Biochemist: The target is the circadian clock protein KaiB from Longimicrobium, possibly a single domain of it: MHDSSGAAAPLRLRLYISGNAPNSLSAIRNLRVIAGEHLSGPYEIEVVDVVTDGVRAVHDRILVTPTLLLVDHPHVRVLGNLSDTARVLATILPHDQPHARS

The starting binder is a nanobody: EVQLLESGGGEVQPGGSLRLSCAASGFTVSTSAMSWYRQAPGKQREWVSTIIASGIIDYAESVKGRFTISRDNAKNTLYLQMSSLRAEDTAVYYCARAKNPSWLIAYPGSYDVWGQGTLVTVKP

Where do they meet?

Structural biologist: The binder's CDR3 loop pairs backbone to backbone with a target strand running from Tyr43 to Val47, while CDR2 and nearby framework residues surround Arg32 on a target helix. Numbering is sequential along each chain and follows no antibody scheme. Every structure and binding effect we discuss is computed rather than measured.

Biochemist: In CDR3, Ile105 rests against target Arg32 and shares a backbone hydrogen bond with Ile45. What would you expect changing isoleucine 105 to glutamine to do to binding?

Structural biologist: Probably nothing, so the parent sequence, our best design so far, stays. Glutamine keeps both contacts, suggesting neither requires isoleucine.

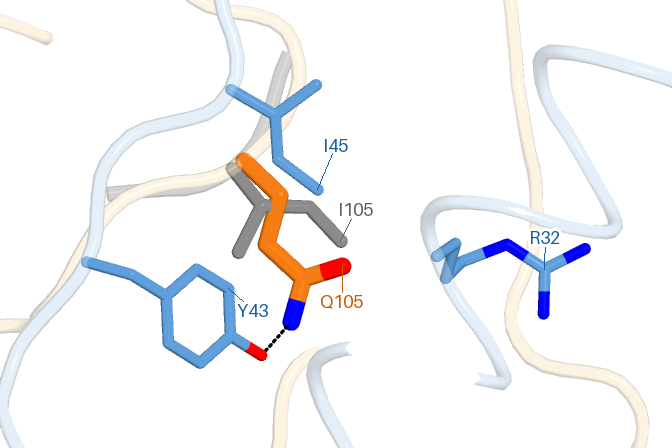
Isoleucine 105 to glutamine, with the old side chain gray, the new one orange, and target Arg32, Tyr43 and Ile45 blue. Here and below, any dashes link polar atoms that lie close in one sampled model; only those that persist from model to model count as bonds in the text.

Biochemist: Tyr107 in CDR3 lies against target Pro10 and Pro42. With tyrosine 107 to phenylalanine, is predicted binding stronger or weaker?

Structural biologist: About equal, so tyrosine stays. Phenylalanine keeps both proline contacts, touches target Glu44 and forms a backbone hydrogen bond with Tyr43. The hydroxyl seems dispensable.

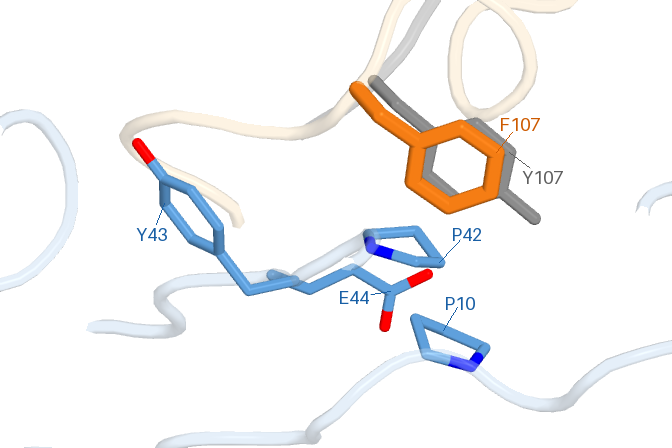
Tyrosine 107 to phenylalanine, beside target Pro10, Pro42, Tyr43 and Glu44.

Biochemist: Asp58 in CDR2 sits against target Arg32 and forms a salt bridge with it. Would the aspartate 58 to asparagine mutant lose grip?

Structural biologist: Yes, its predicted grip loosens greatly. Asparagine only grazes target Ile28 and Arg32, although binder Ile105 gains contact with target Ile45. The amide is similar in size but neutral, which points to the lost charge.

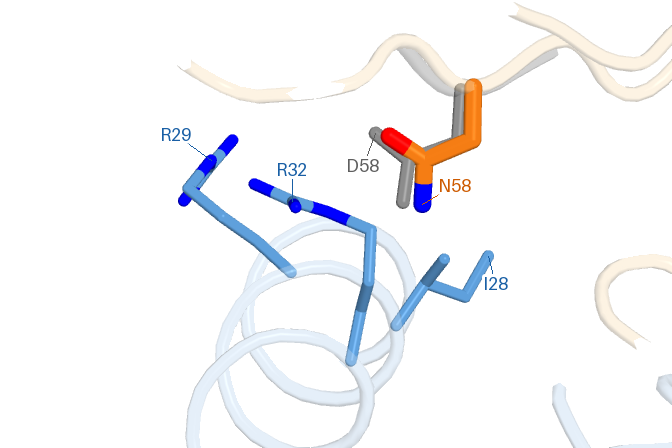
Aspartate 58 to asparagine, with target Ile28, Arg29 and Arg32.

Biochemist: Starting from that same salt bridge, is binding lower or higher after aspartate 58 to threonine?

Structural biologist: Lower, by prediction, so aspartate stays. Threonine hydrogen-bonds to target Arg32, but a neutral hydroxyl probably cannot replace the attraction between opposite charges.

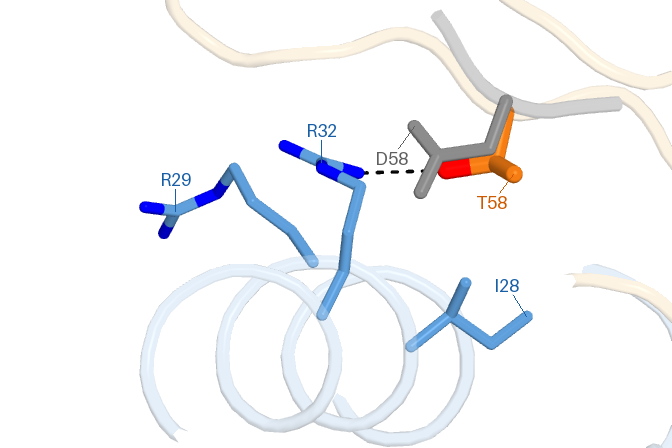
Aspartate 58 to threonine, with target Ile28, Arg29 and Arg32.

Biochemist: Asn100 in CDR3 just brushes target Glu46. What should asparagine 100 to arginine do to binding?

Structural biologist: It is expected to weaken it. Arginine finds no lasting contact despite the nearby acid, though binder Ser102 gains a hydrogen bond to target Glu46. The contacts don't explain the decline.

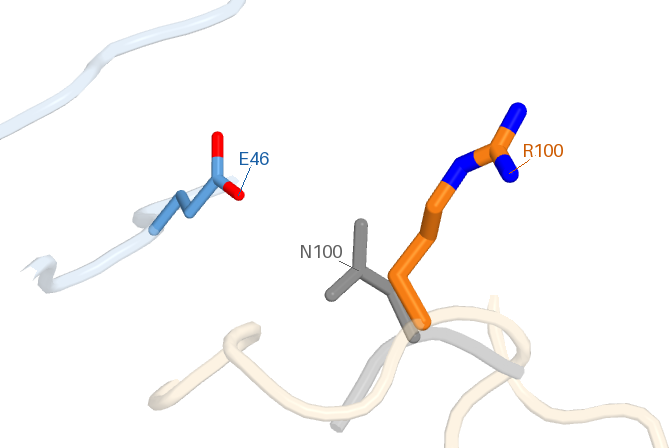
Asparagine 100 to arginine, near target Glu46.

Biochemist: Back to Tyr107, against target Pro10 and Pro42. Pick the word for tyrosine 107 to proline: stronger or weaker?

Structural biologist: Stronger in the prediction, and this mutant becomes the parent sequence. Proline lies against target Pro42, Tyr43 and Glu44. Binder Trp103 replaces Ser110 in hydrogen-bonding to target Glu44, and binder Leu104 settles against target Ile45. Proline restricts the backbone, which may seat the loop better along the strand.

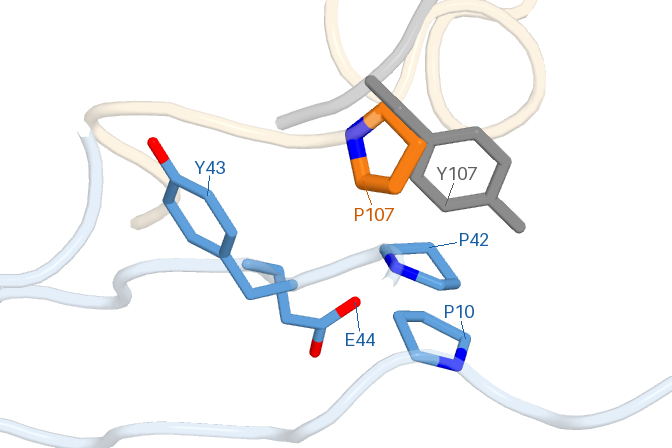
Tyrosine 107 to proline, beside target Pro10, Pro42, Tyr43 and Glu44.

Biochemist: Its neighbour Ala106 lightly touches target Tyr43 and Glu44. Would alanine 106 to lysine loosen the grip?

Structural biologist: Yes, the modelled grip loosens sharply. Lysine makes no stable contact, and the new Trp103 hydrogen bond and Leu104 contact both disappear. A long side chain may unsettle the loop here.

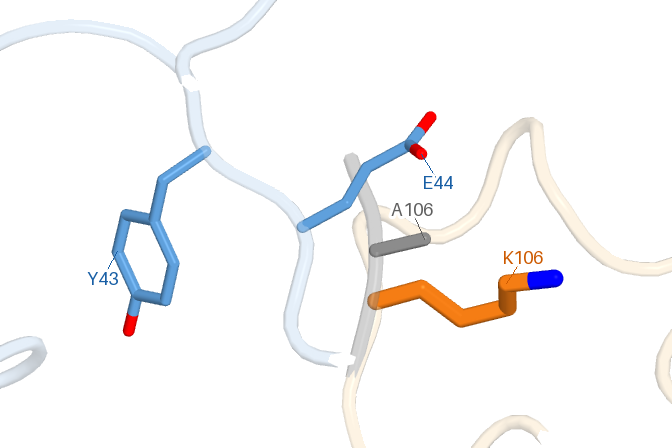
Alanine 106 to lysine, with target Tyr43 and Glu44.

Biochemist: Trp103 in CDR3 lies across target Glu44 and Glu46, hydrogen-bonding to the former. Is binding lower or higher after tryptophan 103 to phenylalanine?

Structural biologist: Predicted binding is higher, and the change joins the parent sequence. Phenylalanine touches both glutamates without the hydrogen bond, so the smaller ring may simply fit better.

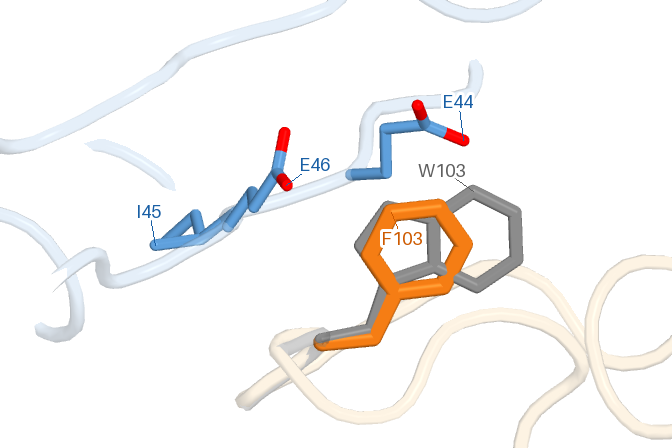
Tryptophan 103 to phenylalanine, with target Glu44, Ile45 and Glu46.

Biochemist: Next along the loop, Leu104 touches target Ile45 and Val47 and pairs its backbone with Ile45. What do you expect from leucine 104 to phenylalanine?

Structural biologist: Much weaker predicted binding. The ring keeps those contacts and also reaches target Ile28. I infer that it crowds a hydrophobic patch that leucine already fits.

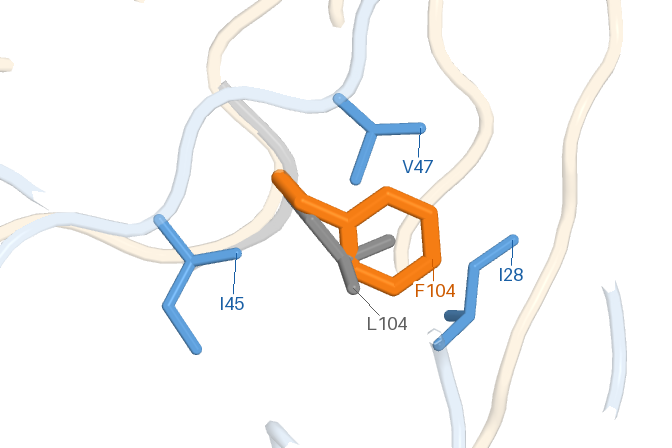
Leucine 104 to phenylalanine, among target Ile28, Ile45 and Val47.

Biochemist: Pro108 in CDR3 has no lasting contact with the target. Is the proline 108 to leucine mutant stronger or weaker?

Structural biologist: Stronger, as computed, and it becomes the parent sequence. Leucine makes no lasting contact either, but binder Ile105 shifts its packing from target Arg32 to Ile45. The benefit may come indirectly, through loop shape.

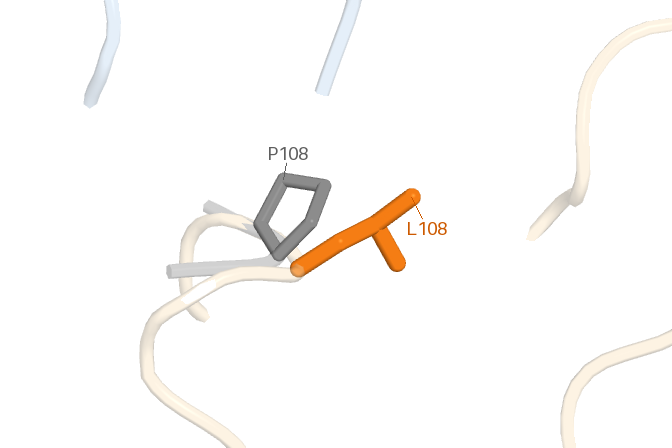
Proline 108 to leucine, with no target residue near enough to draw.

Biochemist: Leu104 still sits on target Ile45 and Val47. Would leucine 104 to tryptophan cost grip?

Structural biologist: Yes, a great deal in the prediction. Tryptophan keeps leucine's contacts and reaches target Ile28 and Arg32, while binder Ser102 gains hydrogen bonds to target Glu46 and Arg56. But Arg32 loses its packing with binder Asp58 and its hydrogen bond with Tyr59, and binder Glu61 loses a salt bridge to target Arg29. Excess bulk again seems likely.

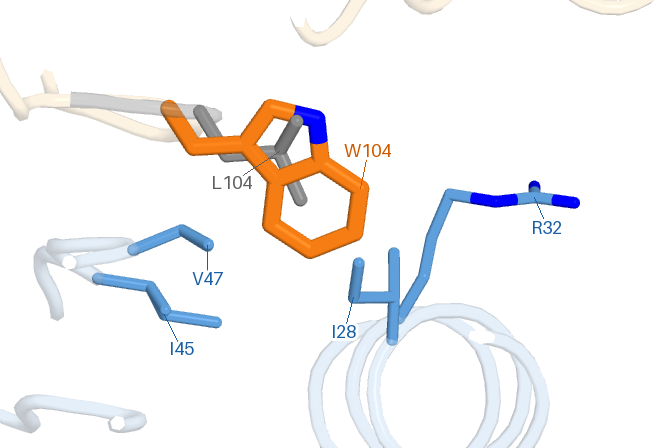
Leucine 104 to tryptophan, among target Ile28, Arg32, Ile45 and Val47.

Biochemist: Ile56 in CDR2 touches target Ile17 and Val47. Is binding lower or higher after isoleucine 56 to glutamine?

Structural biologist: Essentially the same, as modelled, so isoleucine stays. Glutamine touches target Ile17 and Ile28 and hydrogen-bonds to Asn20. Binder Leu104 also reaches Ile28, while Glu61 loses its bridge to target Arg29. Gains and losses may cancel.

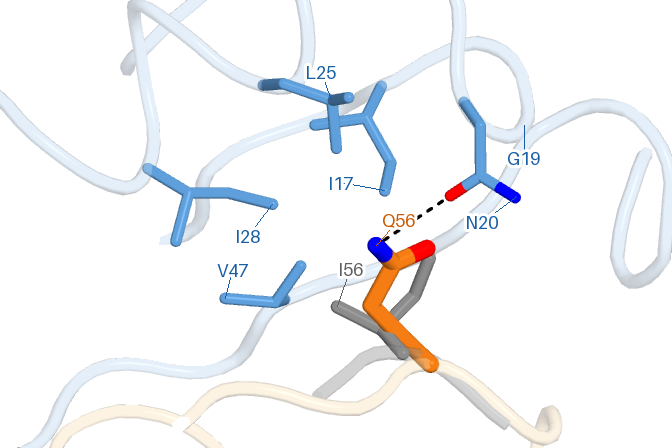
Isoleucine 56 to glutamine, with target residues including Ile17, Asn20, Ile28 and Val47.

Biochemist: Ser102 in CDR3 touches target Glu46 and pairs its backbone with Val47. What would serine 102 to arginine do, if anything?

Structural biologist: Probably nothing to predicted binding, so serine stays. Arginine keeps both contacts and adds a salt bridge to Glu46, but repulsion from nearby target Arg56 may offset that.

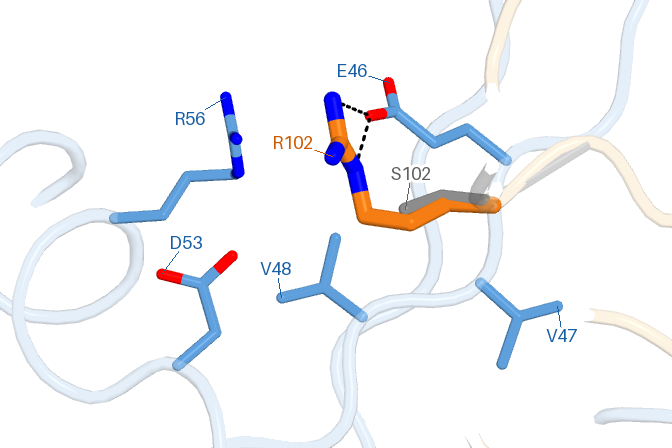
Serine 102 to arginine, with target residues including Glu46, Val47 and Arg56.

Biochemist: Tyr59 in CDR2 hydrogen-bonds through its backbone to target Arg32. Stronger or weaker for tyrosine 59 to leucine?

Structural biologist: Neither; the prediction is about equal, and tyrosine stays. The bond survives, as one would expect of a backbone contact.

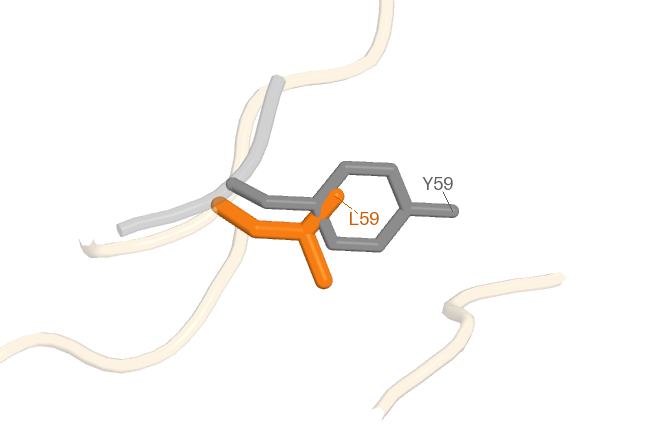
Tyrosine 59 to leucine, with no target residue close enough to show.

Biochemist: Binder Leu108 has no stable partner on the target. Would the leucine 108 to isoleucine mutant lose grip?

Structural biologist: Yes, its computed grip loosens. Isoleucine also lacks a partner. Binder Ile105 gains contact with target Arg32 and Tyr43, while Leu104 loses its packing against target Ile45. Branching nearer the backbone may alter how the loop sits.

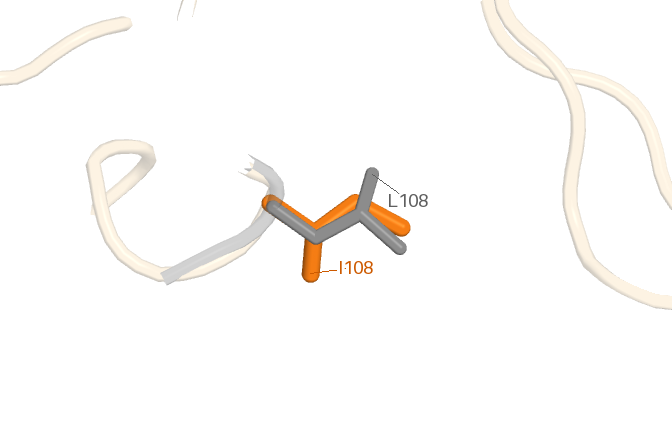
Leucine 108 to isoleucine, with no target residue within drawing distance.

Biochemist: Return to Tyr59 and its backbone bond to target Arg32. Is binding lower or higher after tyrosine 59 to valine?

Structural biologist: It is predicted to be essentially the same, and the parent sequence stands. The bond persists, and binder Lys64 no longer sits near the like-charged Arg32. Again, this side chain seems to matter little.

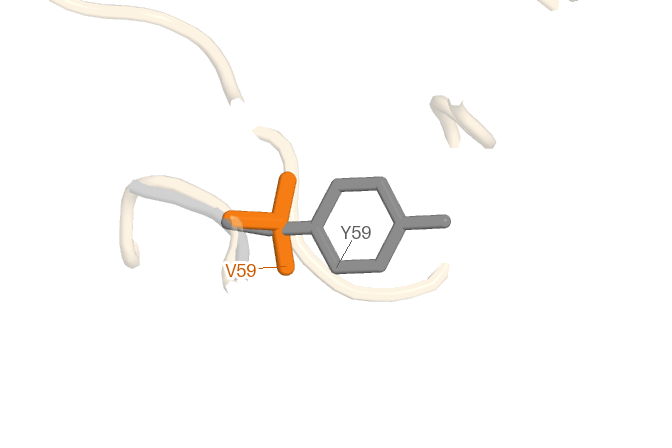
Tyrosine 59 to valine, with no target residue near enough to appear.

Biochemist: Binder Asp58 now touches target Ile28 as well as Arg32, its salt-bridge partner. What do you expect from aspartate 58 to valine?

Structural biologist: Weaker predicted binding. Valine touches Arg32 but cannot pair with its charge. Binder Glu61 loses its bridges to target Arg29 and Arg32, and binder Ile52 leaves Val47, although binder Ile56 and Ile105 pick up Ile28 and Tyr43, respectively. Lost charge fits all three replacements here, but doesn't explain why asparagine costs so much.

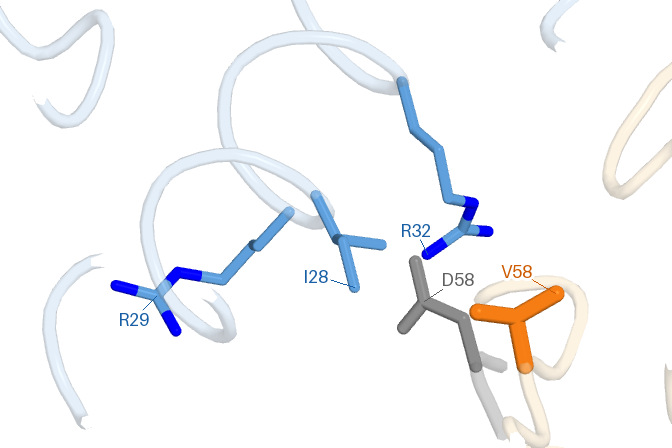
Aspartate 58 to valine, with target Ile28, Arg29 and Arg32.

Biochemist: Which design comes out best overall?

Structural biologist: The one combining tyrosine 107 to proline, tryptophan 103 to phenylalanine and proline 108 to leucine. It is predicted to do far better than the start, with a confidently modelled interface: EVQLLESGGGEVQPGGSLRLSCAASGFTVSTSAMSWYRQAPGKQREWVSTIIASGIIDYAESVKGRFTISRDNAKNTLYLQMSSLRAEDTAVYYCARAKNPSFLIAPLGSYDVWGQGTLVTVKP

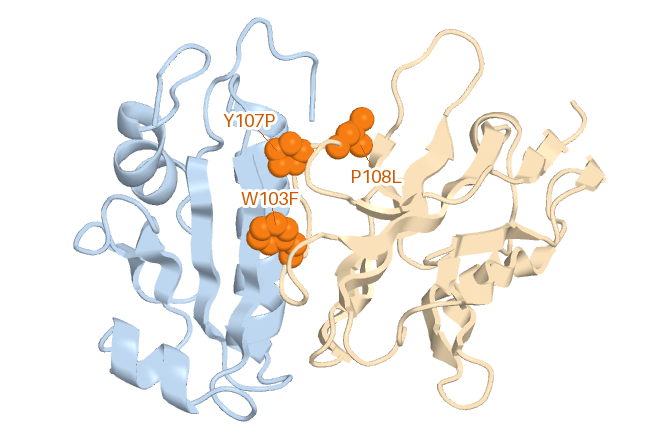
The final complex, with the target pale blue, the binder pale orange and the changed side chains as orange spheres.

Biochemist: So what does this target want from a binder?

Structural biologist: The predictions favor a CDR3 whose backbone, at positions 102, 104 and 105, pairs with target Val47 and Ile45. Along that loop they prefer phenylalanine at 103, leucine at 104, a small alanine at 106, proline at 107 and leucine at 108, the last apparently acting indirectly. At the helix they favor aspartate at binder position 58 facing target Arg32, with framework Trp47 and Glu61 alongside, while binder Ile52 and Ile56 cover target Val47.

Binder positions 56, 59, 102 and 105 tolerate the replacements tried. The predictions argue against a neutral residue at 58, large aromatics at 104, isoleucine at 108, and long positive side chains at 100 or 106, even with target glutamates nearby.